# Binder design notes: Major sperm protein

Two neighbouring prolines stand out on the chosen face of the target, Major sperm protein from Ascaridoidea. They sit in a loop between a strand and a helix, and they offer a binder a rigid, greasy surface with little to hydrogen-bond to. Nothing here has been measured: every structure and every outcome is computed.

Target sequence: MSKKSSTSSTSSARRGGGSPDYELSITPPWIIFSAEDSYMRPQYSYFTIQNIESVPVVYRIRTKDRSFPRFSHCHGYLSAGGTDQITMIVPTSEHWPRDPSEFAGKNHKVLIENLTVPPSTIPPTDADSAAELSRKIFKLTPPLTRMYCKLNYILPRLIATNTSDNEESAKA

Starting design: QKERSEEDELLEYDFRRTKARFKRWLEEYAERKKKGGGGDEEDEERLKEVEELLKELDEQIREYKERREQQ

The prolines are the target's P118 and P119. Around them lie the strand residues T116 and V117, a helix with K136, I137, L140 and L144, and a loop with the acidic D21 and E23. The binder is a minibinder of two helices, and its first helix makes most of the contacts. Each candidate below changes the reference, the best design so far in the prediction.

## 1. Positions 10, 50 and 60

The swaps are L to I at position 10, V to T at position 50 and Q to M at position 60. L10, on helix 1, packs against the target's P118, I137, L140 and T141. On helix 2, V50 has no steady contact and Q60 lies against L144.

This candidate comes out ahead in the prediction, and all three swaps carry forward. I10 keeps P118 and I137, while M60 now reaches P142 as well as L144. A greasier side chain probably suits that spot at position 60, but the swaps came together and none can be credited alone.

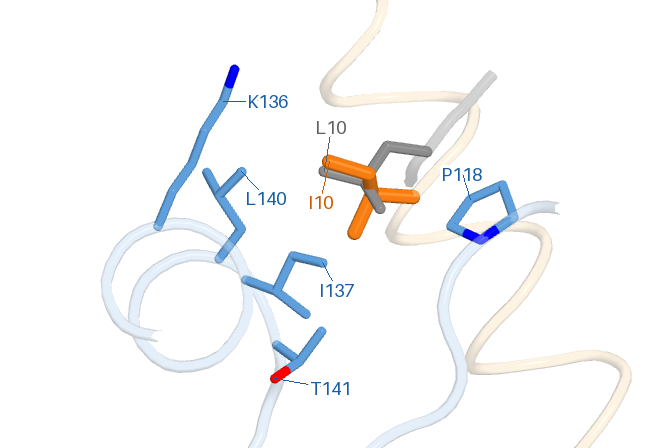
L to I at position 10, with the old side chain in gray, the new one in orange and the target's P118, K136, I137, L140 and T141 in blue. Here and below, any dashes link polar atoms that lie close in one sampled model; the description keeps to bonds found in a majority of the models.

## 2. Positions 10 and 21

The swaps are I to P at position 10 and R to H at position 21. I10 packs on the target's P118 and I137. R21, also on helix 1, forms a salt bridge with E23 and packs on M147.

Predicted binding is greatly reduced, and the reference stands. The model finds no placement it trusts, so there are no new contacts to read. Proline tends to break helices, which is a likely cause, though the loss of arginine's full charge may add to it.

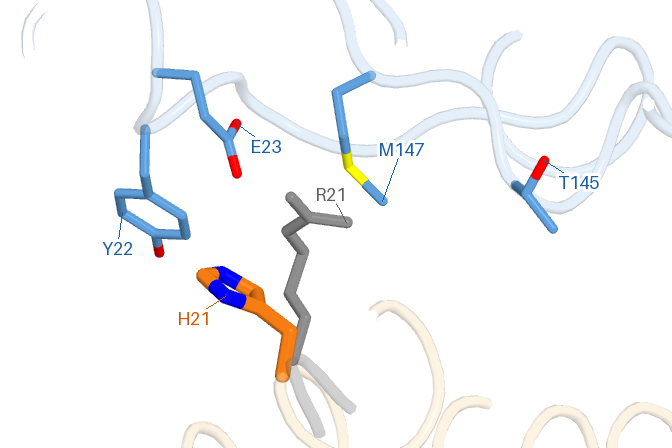
R to H at position 21, laid onto the earlier design's pose, near the target's Y22, E23, T145 and M147.

## 3. Positions 13 and 28

The swaps are Y to W at position 13 and E to F at position 28. Y13 packs on the target's T116, V117, P118 and P119 and hydrogen-bonds to the backbone of V117. E28, near the end of helix 1, has no steady contact.

The candidate outperforms the reference in silico and replaces it. W13 keeps its neighbours, adds V55 and gains a hydrogen bond to T116, while F28 packs on P20. Larger aromatic surface against proline is a plausible reason, shared between the two swaps.

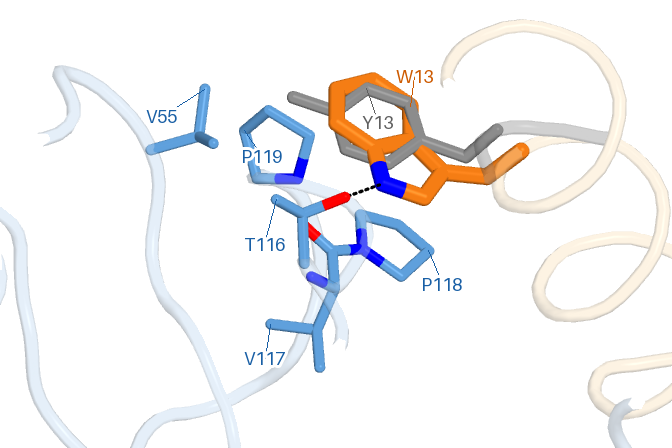
Y to W at position 13, beside the target's V55, T116, V117, P118 and P119.

## 4. Positions 7 and 21

The swaps are E to S at position 7 and R to K at position 21. E7 packs on the target's L140; R21 bridges to E23 and packs on M147.

Predicted binding is about unchanged, so neither swap is kept. S7 still touches L140, and K21 holds both of R21's contacts while also packing on D21. The retained positive charge probably explains why little is lost at position 21.

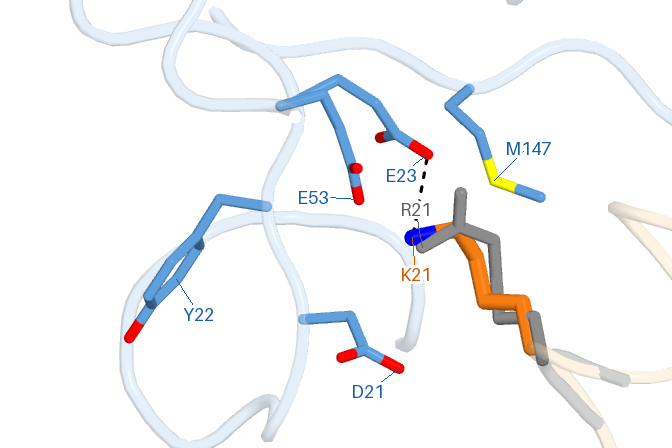
R to K at position 21, near the target's D21, Y22, E23, E53 and M147.

## 5. Positions 10 and 56

The swaps are I to W at position 10 and E to I at position 56. I10 packs on the target's P118, I137 and L140, and E56, on helix 2, packs on L144.

The candidate comes out behind in the prediction, and the reference holds. Both new residues keep the old neighbours, though the binder's F28 loses P20. These contacts don't settle the matter; tryptophan's extra bulk may fit poorly at position 10.

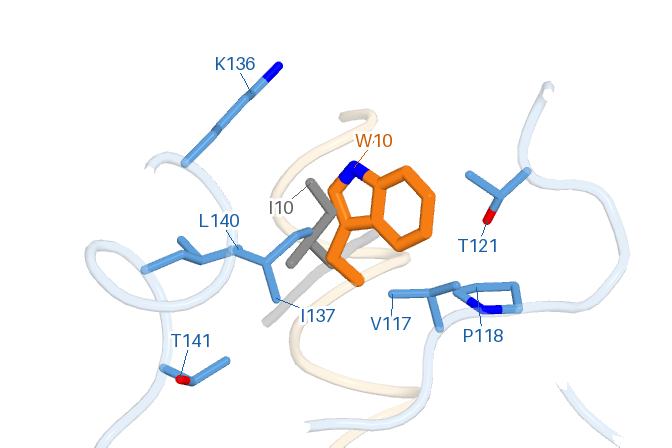
I to W at position 10, among the target's V117, P118, T121, K136, I137, L140 and T141.

## 6. Positions 46 and 50

The swaps are R to E at position 46 and T to V at position 50, both on helix 2. R46 sits close to the target's R14, a like charge, and T50 has no steady contact.

In silico the candidate is level with the reference, which stays. E46 hydrogen-bonds to S12, and V50 only grazes A13. Easing the clash of charges would be expected to help, but this edge of the interface seems to carry little weight.

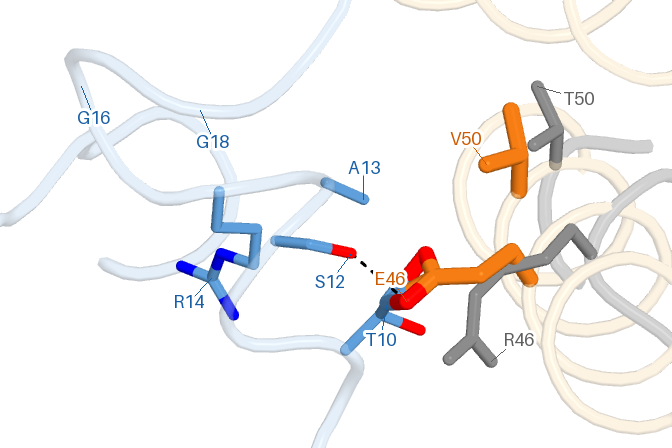
R to E at position 46 and T to V at position 50, near the target's T10, S12, A13, R14, G16 and G18.

## 7. Positions 22 and 29

The swaps are F to K at position 22 and Y to F at position 29. F22 lightly touches the target's L144, while Y29 hydrogen-bonds to the backbone of G18.

Predicted binding is reduced, and neither swap survives. Both new residues lack steady contacts and the binder shifts in its modelled pose; W13 no longer packs on V55 or T116. Phenylalanine has no hydroxyl to replace the lost hydrogen bond, but the pair can't be separated.

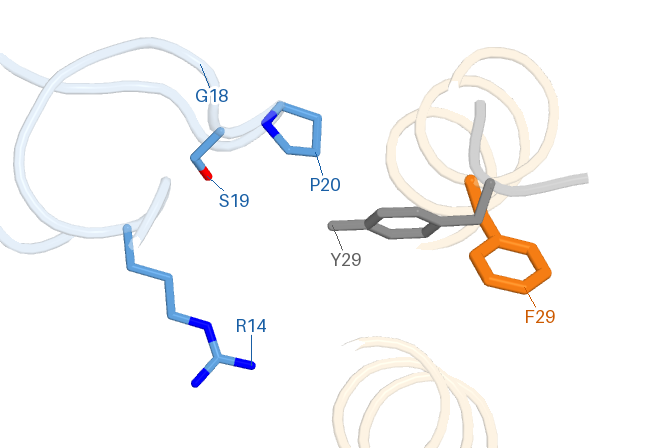
Y to F at position 29, near the target's R14, G18, S19 and P20.

## 8. Positions 6 and 11

The swaps are E to W at position 6 and L to H at position 11. E6 forms a salt bridge with the target's K136, and L11 lies loosely by L140, T141 and P142.

The prediction puts this candidate roughly even with the reference, which is retained. W6 packs on L133, I137 and L140, and H11 packs on L140. Greasy contact may be making up for the lost salt bridge at position 6.

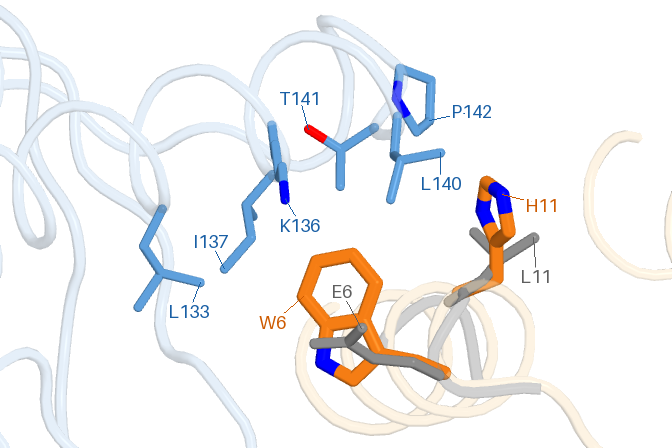
E to W at position 6 and L to H at position 11, near the target's L133, K136, I137, L140, T141 and P142.

## 9. Positions 24 and 57

The swaps are R to Y at position 24 and L to Q at position 57. R24, on helix 1, forms a salt bridge with the target's D21. L57, on helix 2, packs on L144.

The candidate falls far behind in the prediction and is dropped. No trustworthy pose emerges, so its contacts are unknown. Tyrosine can't replace arginine's charge, and glutamine is a polar partner for a leucine; either could contribute.

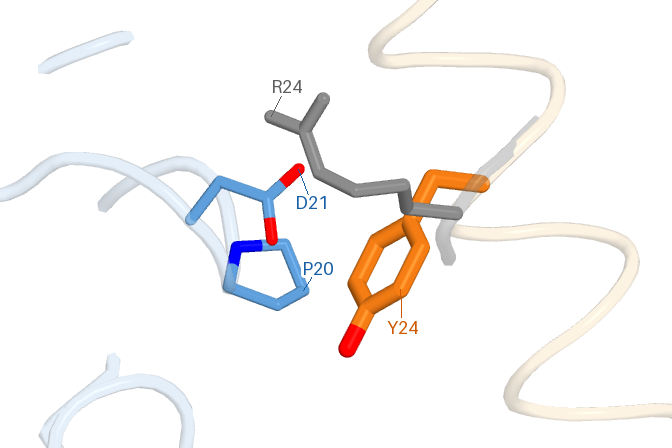
R to Y at position 24, near the target's P20 and D21.

## 10. Positions 14 and 55

The swaps are D to A at position 14 and K to A at position 55. D14 packs on the target's T141 and T145 and hydrogen-bonds to T145; K55 has no steady contact.

Predicted binding stays about the same, and the reference is kept. A14 still packs on T145 but can't make the side-chain hydrogen bond, which suggests that this bond adds little here.

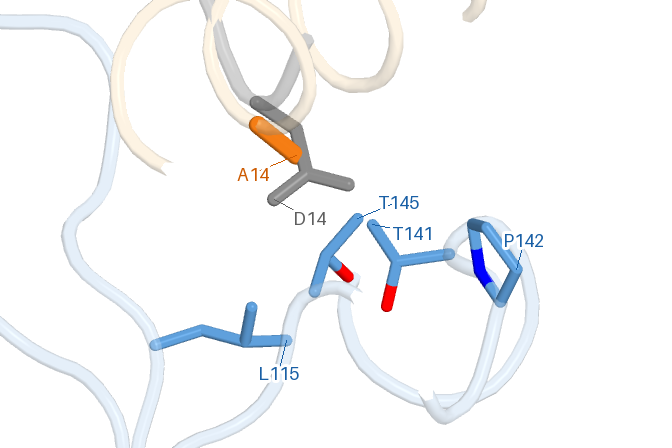
D to A at position 14, near the target's L115, T141, P142 and T145.

## 11. Positions 6, 14 and 25

The swaps are E to A at position 6, D to A at position 14 and W to R at position 25. E6 bridges to the target's K136, and D14 packs on T141 and T145 with a hydrogen bond to T145. W25 packs on S19, P20 and M147 and hydrogen-bonds to D21.

Again the prediction shows no clear change, and the reference remains. A6 loses contact and A14 keeps only T145, while R25 forms a salt bridge with D21. That opposite-charge pairing may offset the lost aromatic packing.

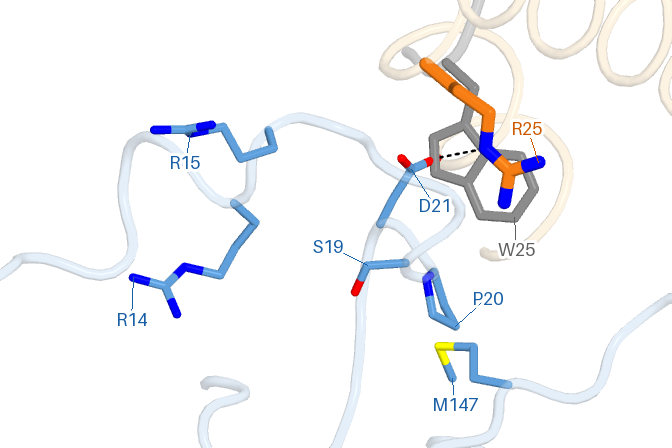
W to R at position 25, near the target's R14, R15, S19, P20, D21 and M147.

## 12. Positions 7 and 53

The swaps are E to D at position 7 and L to D at position 53. E7 packs on the target's L140. L53, on helix 2, only brushes R14 and L144.

The candidate outperforms the reference in silico, and both swaps carry forward. D7 forms a salt bridge with K136 and D53 one with R14, while their packing on L140 and L144 holds. Acidic side chains facing basic ones are the likely benefit, without showing which swap matters more.

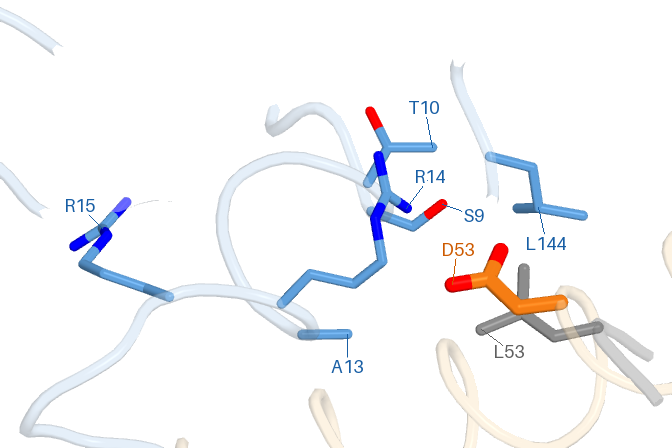
L to D at position 53, near the target's S9, T10, A13, R14, R15 and L144.

## 13. Positions 14 and 46

The swaps are D to Q at position 14 and R to L at position 46. D14 packs on the target's T141 and T145 and hydrogen-bonds to T145; R46 barely meets G18.

This one underperforms in silico, so the reference stands. Q14 actually gains L115 and a hydrogen bond to the backbone of T116, and L46 only grazes A13. Elsewhere, R21 loses its bridge to D21. The contacts don't clearly explain the drop.

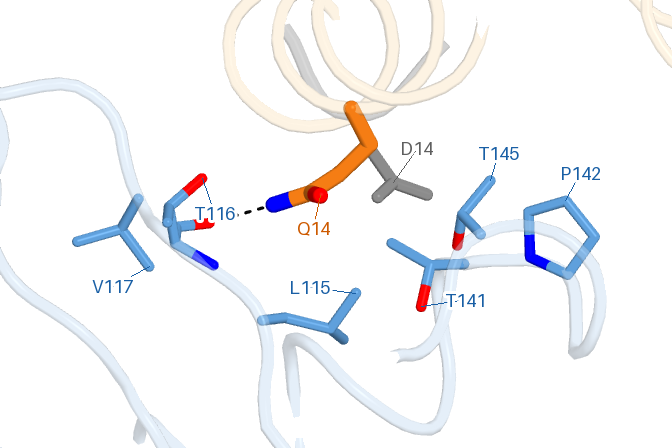
D to Q at position 14, near the target's L115, T116, V117, T141, P142 and T145.

## 14. Positions 25, 46 and 57

The swaps are W to Y at position 25, R to L at position 46 and L to M at position 57. W25 packs on the target's R14, S19, P20 and M147 and hydrogen-bonds to D21. R46 barely meets G18, and L57 packs on L144.

Predicted binding is reduced, and none of the three is adopted. Y25 gives up R14 and M147, L46 just reaches T10, and M57 keeps L144. The binder's R17 and R21 also lose their bridges to E23, a plausible cost in charge pairing.

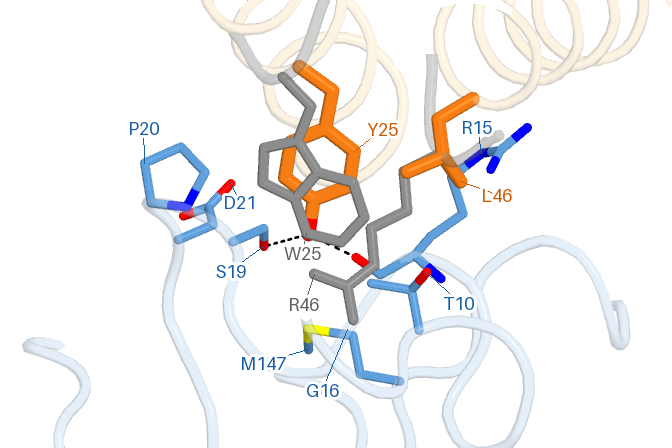
W to Y at position 25 and R to L at position 46, near the target's T10, R15, G16, S19, P20, D21 and M147.

## 15. Positions 8, 15 and 52

The swaps are D to Q at position 8, F to L at position 15 and E to R at position 52. F15 packs on the target's P142; D8 and E52 have no steady contact.

The candidate roughly ties with the reference in the prediction and isn't carried forward. L15 only skims P142 and T145, and the other two remain without contacts. The aromatic ring at position 15 seems to add little.

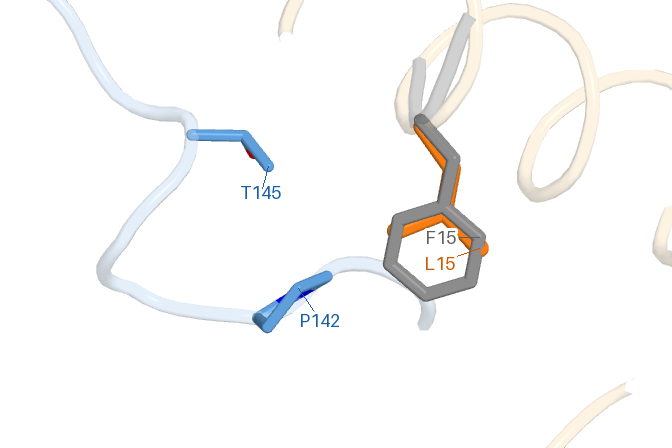
F to L at position 15, near the target's P142 and T145.

## 16. Positions 6, 21 and 45

The swaps are E to I at position 6, R to E at position 21 and E to F at position 45. E6 bridges to the target's K136, R21 bridges to D21 and E23 and packs on M147, and E45 has no steady contact.

The candidate comes out behind in the prediction, leaving the reference in place. E21 keeps only M147, I6 and F45 have no steady contact, and the pose shifts, with W25 and F28 both losing P20. Placing a negative charge beside D21 and E23 is the likeliest fault.

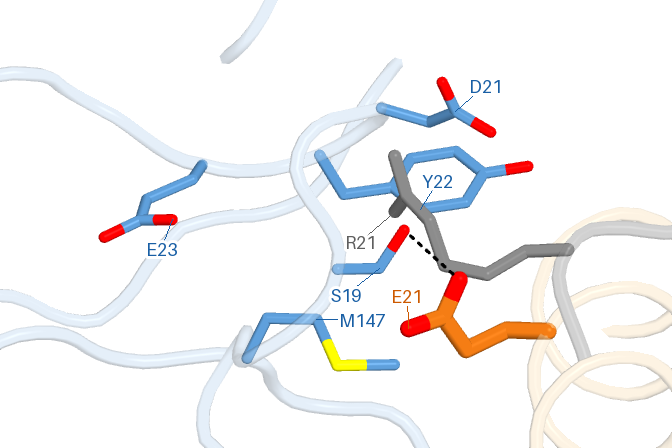
R to E at position 21, near the target's S19, D21, Y22, E23 and M147.

## The final design

The best design overall is the candidate from trial 12, which joins the swaps of trials 1, 3 and 12. Its predicted binding is far better than the starting design's.

Final sequence: QKERSEDDEILEWDFRRTKARFKRWLEFYAERKKKGGGGDEEDEERLKETEEDLKELDEMIREYKERREQQ

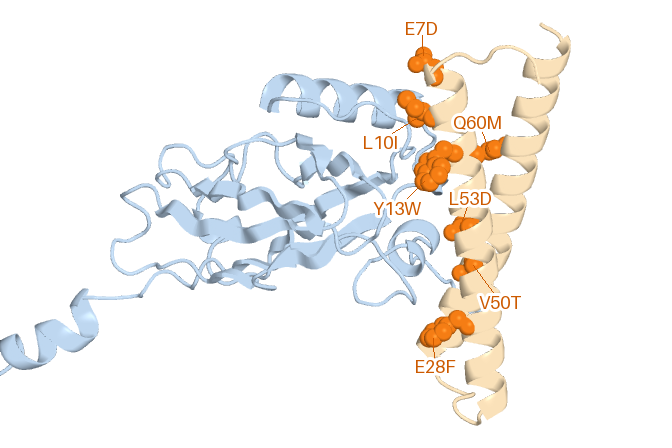
The whole final complex, with the target in pale blue, the binder in pale orange and the side chains that differ from the start as orange spheres.

## What this target wants from a binder

The predictions favor a first helix that is greasy toward the prolines and positively charged toward the acidic loop. Position 13 suits a large aromatic against V55, T116, V117 and the prolines, and F28 adds contact with P20, though the two arrived together. Position 10 suits a mid-sized aliphatic; proline and tryptophan both fell behind, each with a companion swap.

Position 21 wants a positive charge near D21 and E23. Lysine held level, while histidine and glutamate appeared in weaker candidates. R24 also pairs with D21, but its one replacement was tested alongside a change at position 57. There, leucine against L144 looks the safer choice, since glutamine and methionine both appeared in losing sets.

Aspartates at positions 7 and 53 fit the basic K136 and R14, with the credit shared. Positions 6, 11, 14 and 15 tolerate some change, yet isoleucine at 6 and glutamine at 14 came in candidates that fell behind. Position 25 accepts arginine in the prediction, while tyrosine there sat in a losing set. Leucine at position 46 is best avoided for now, as both candidates carrying it lost ground, though neither isolates it.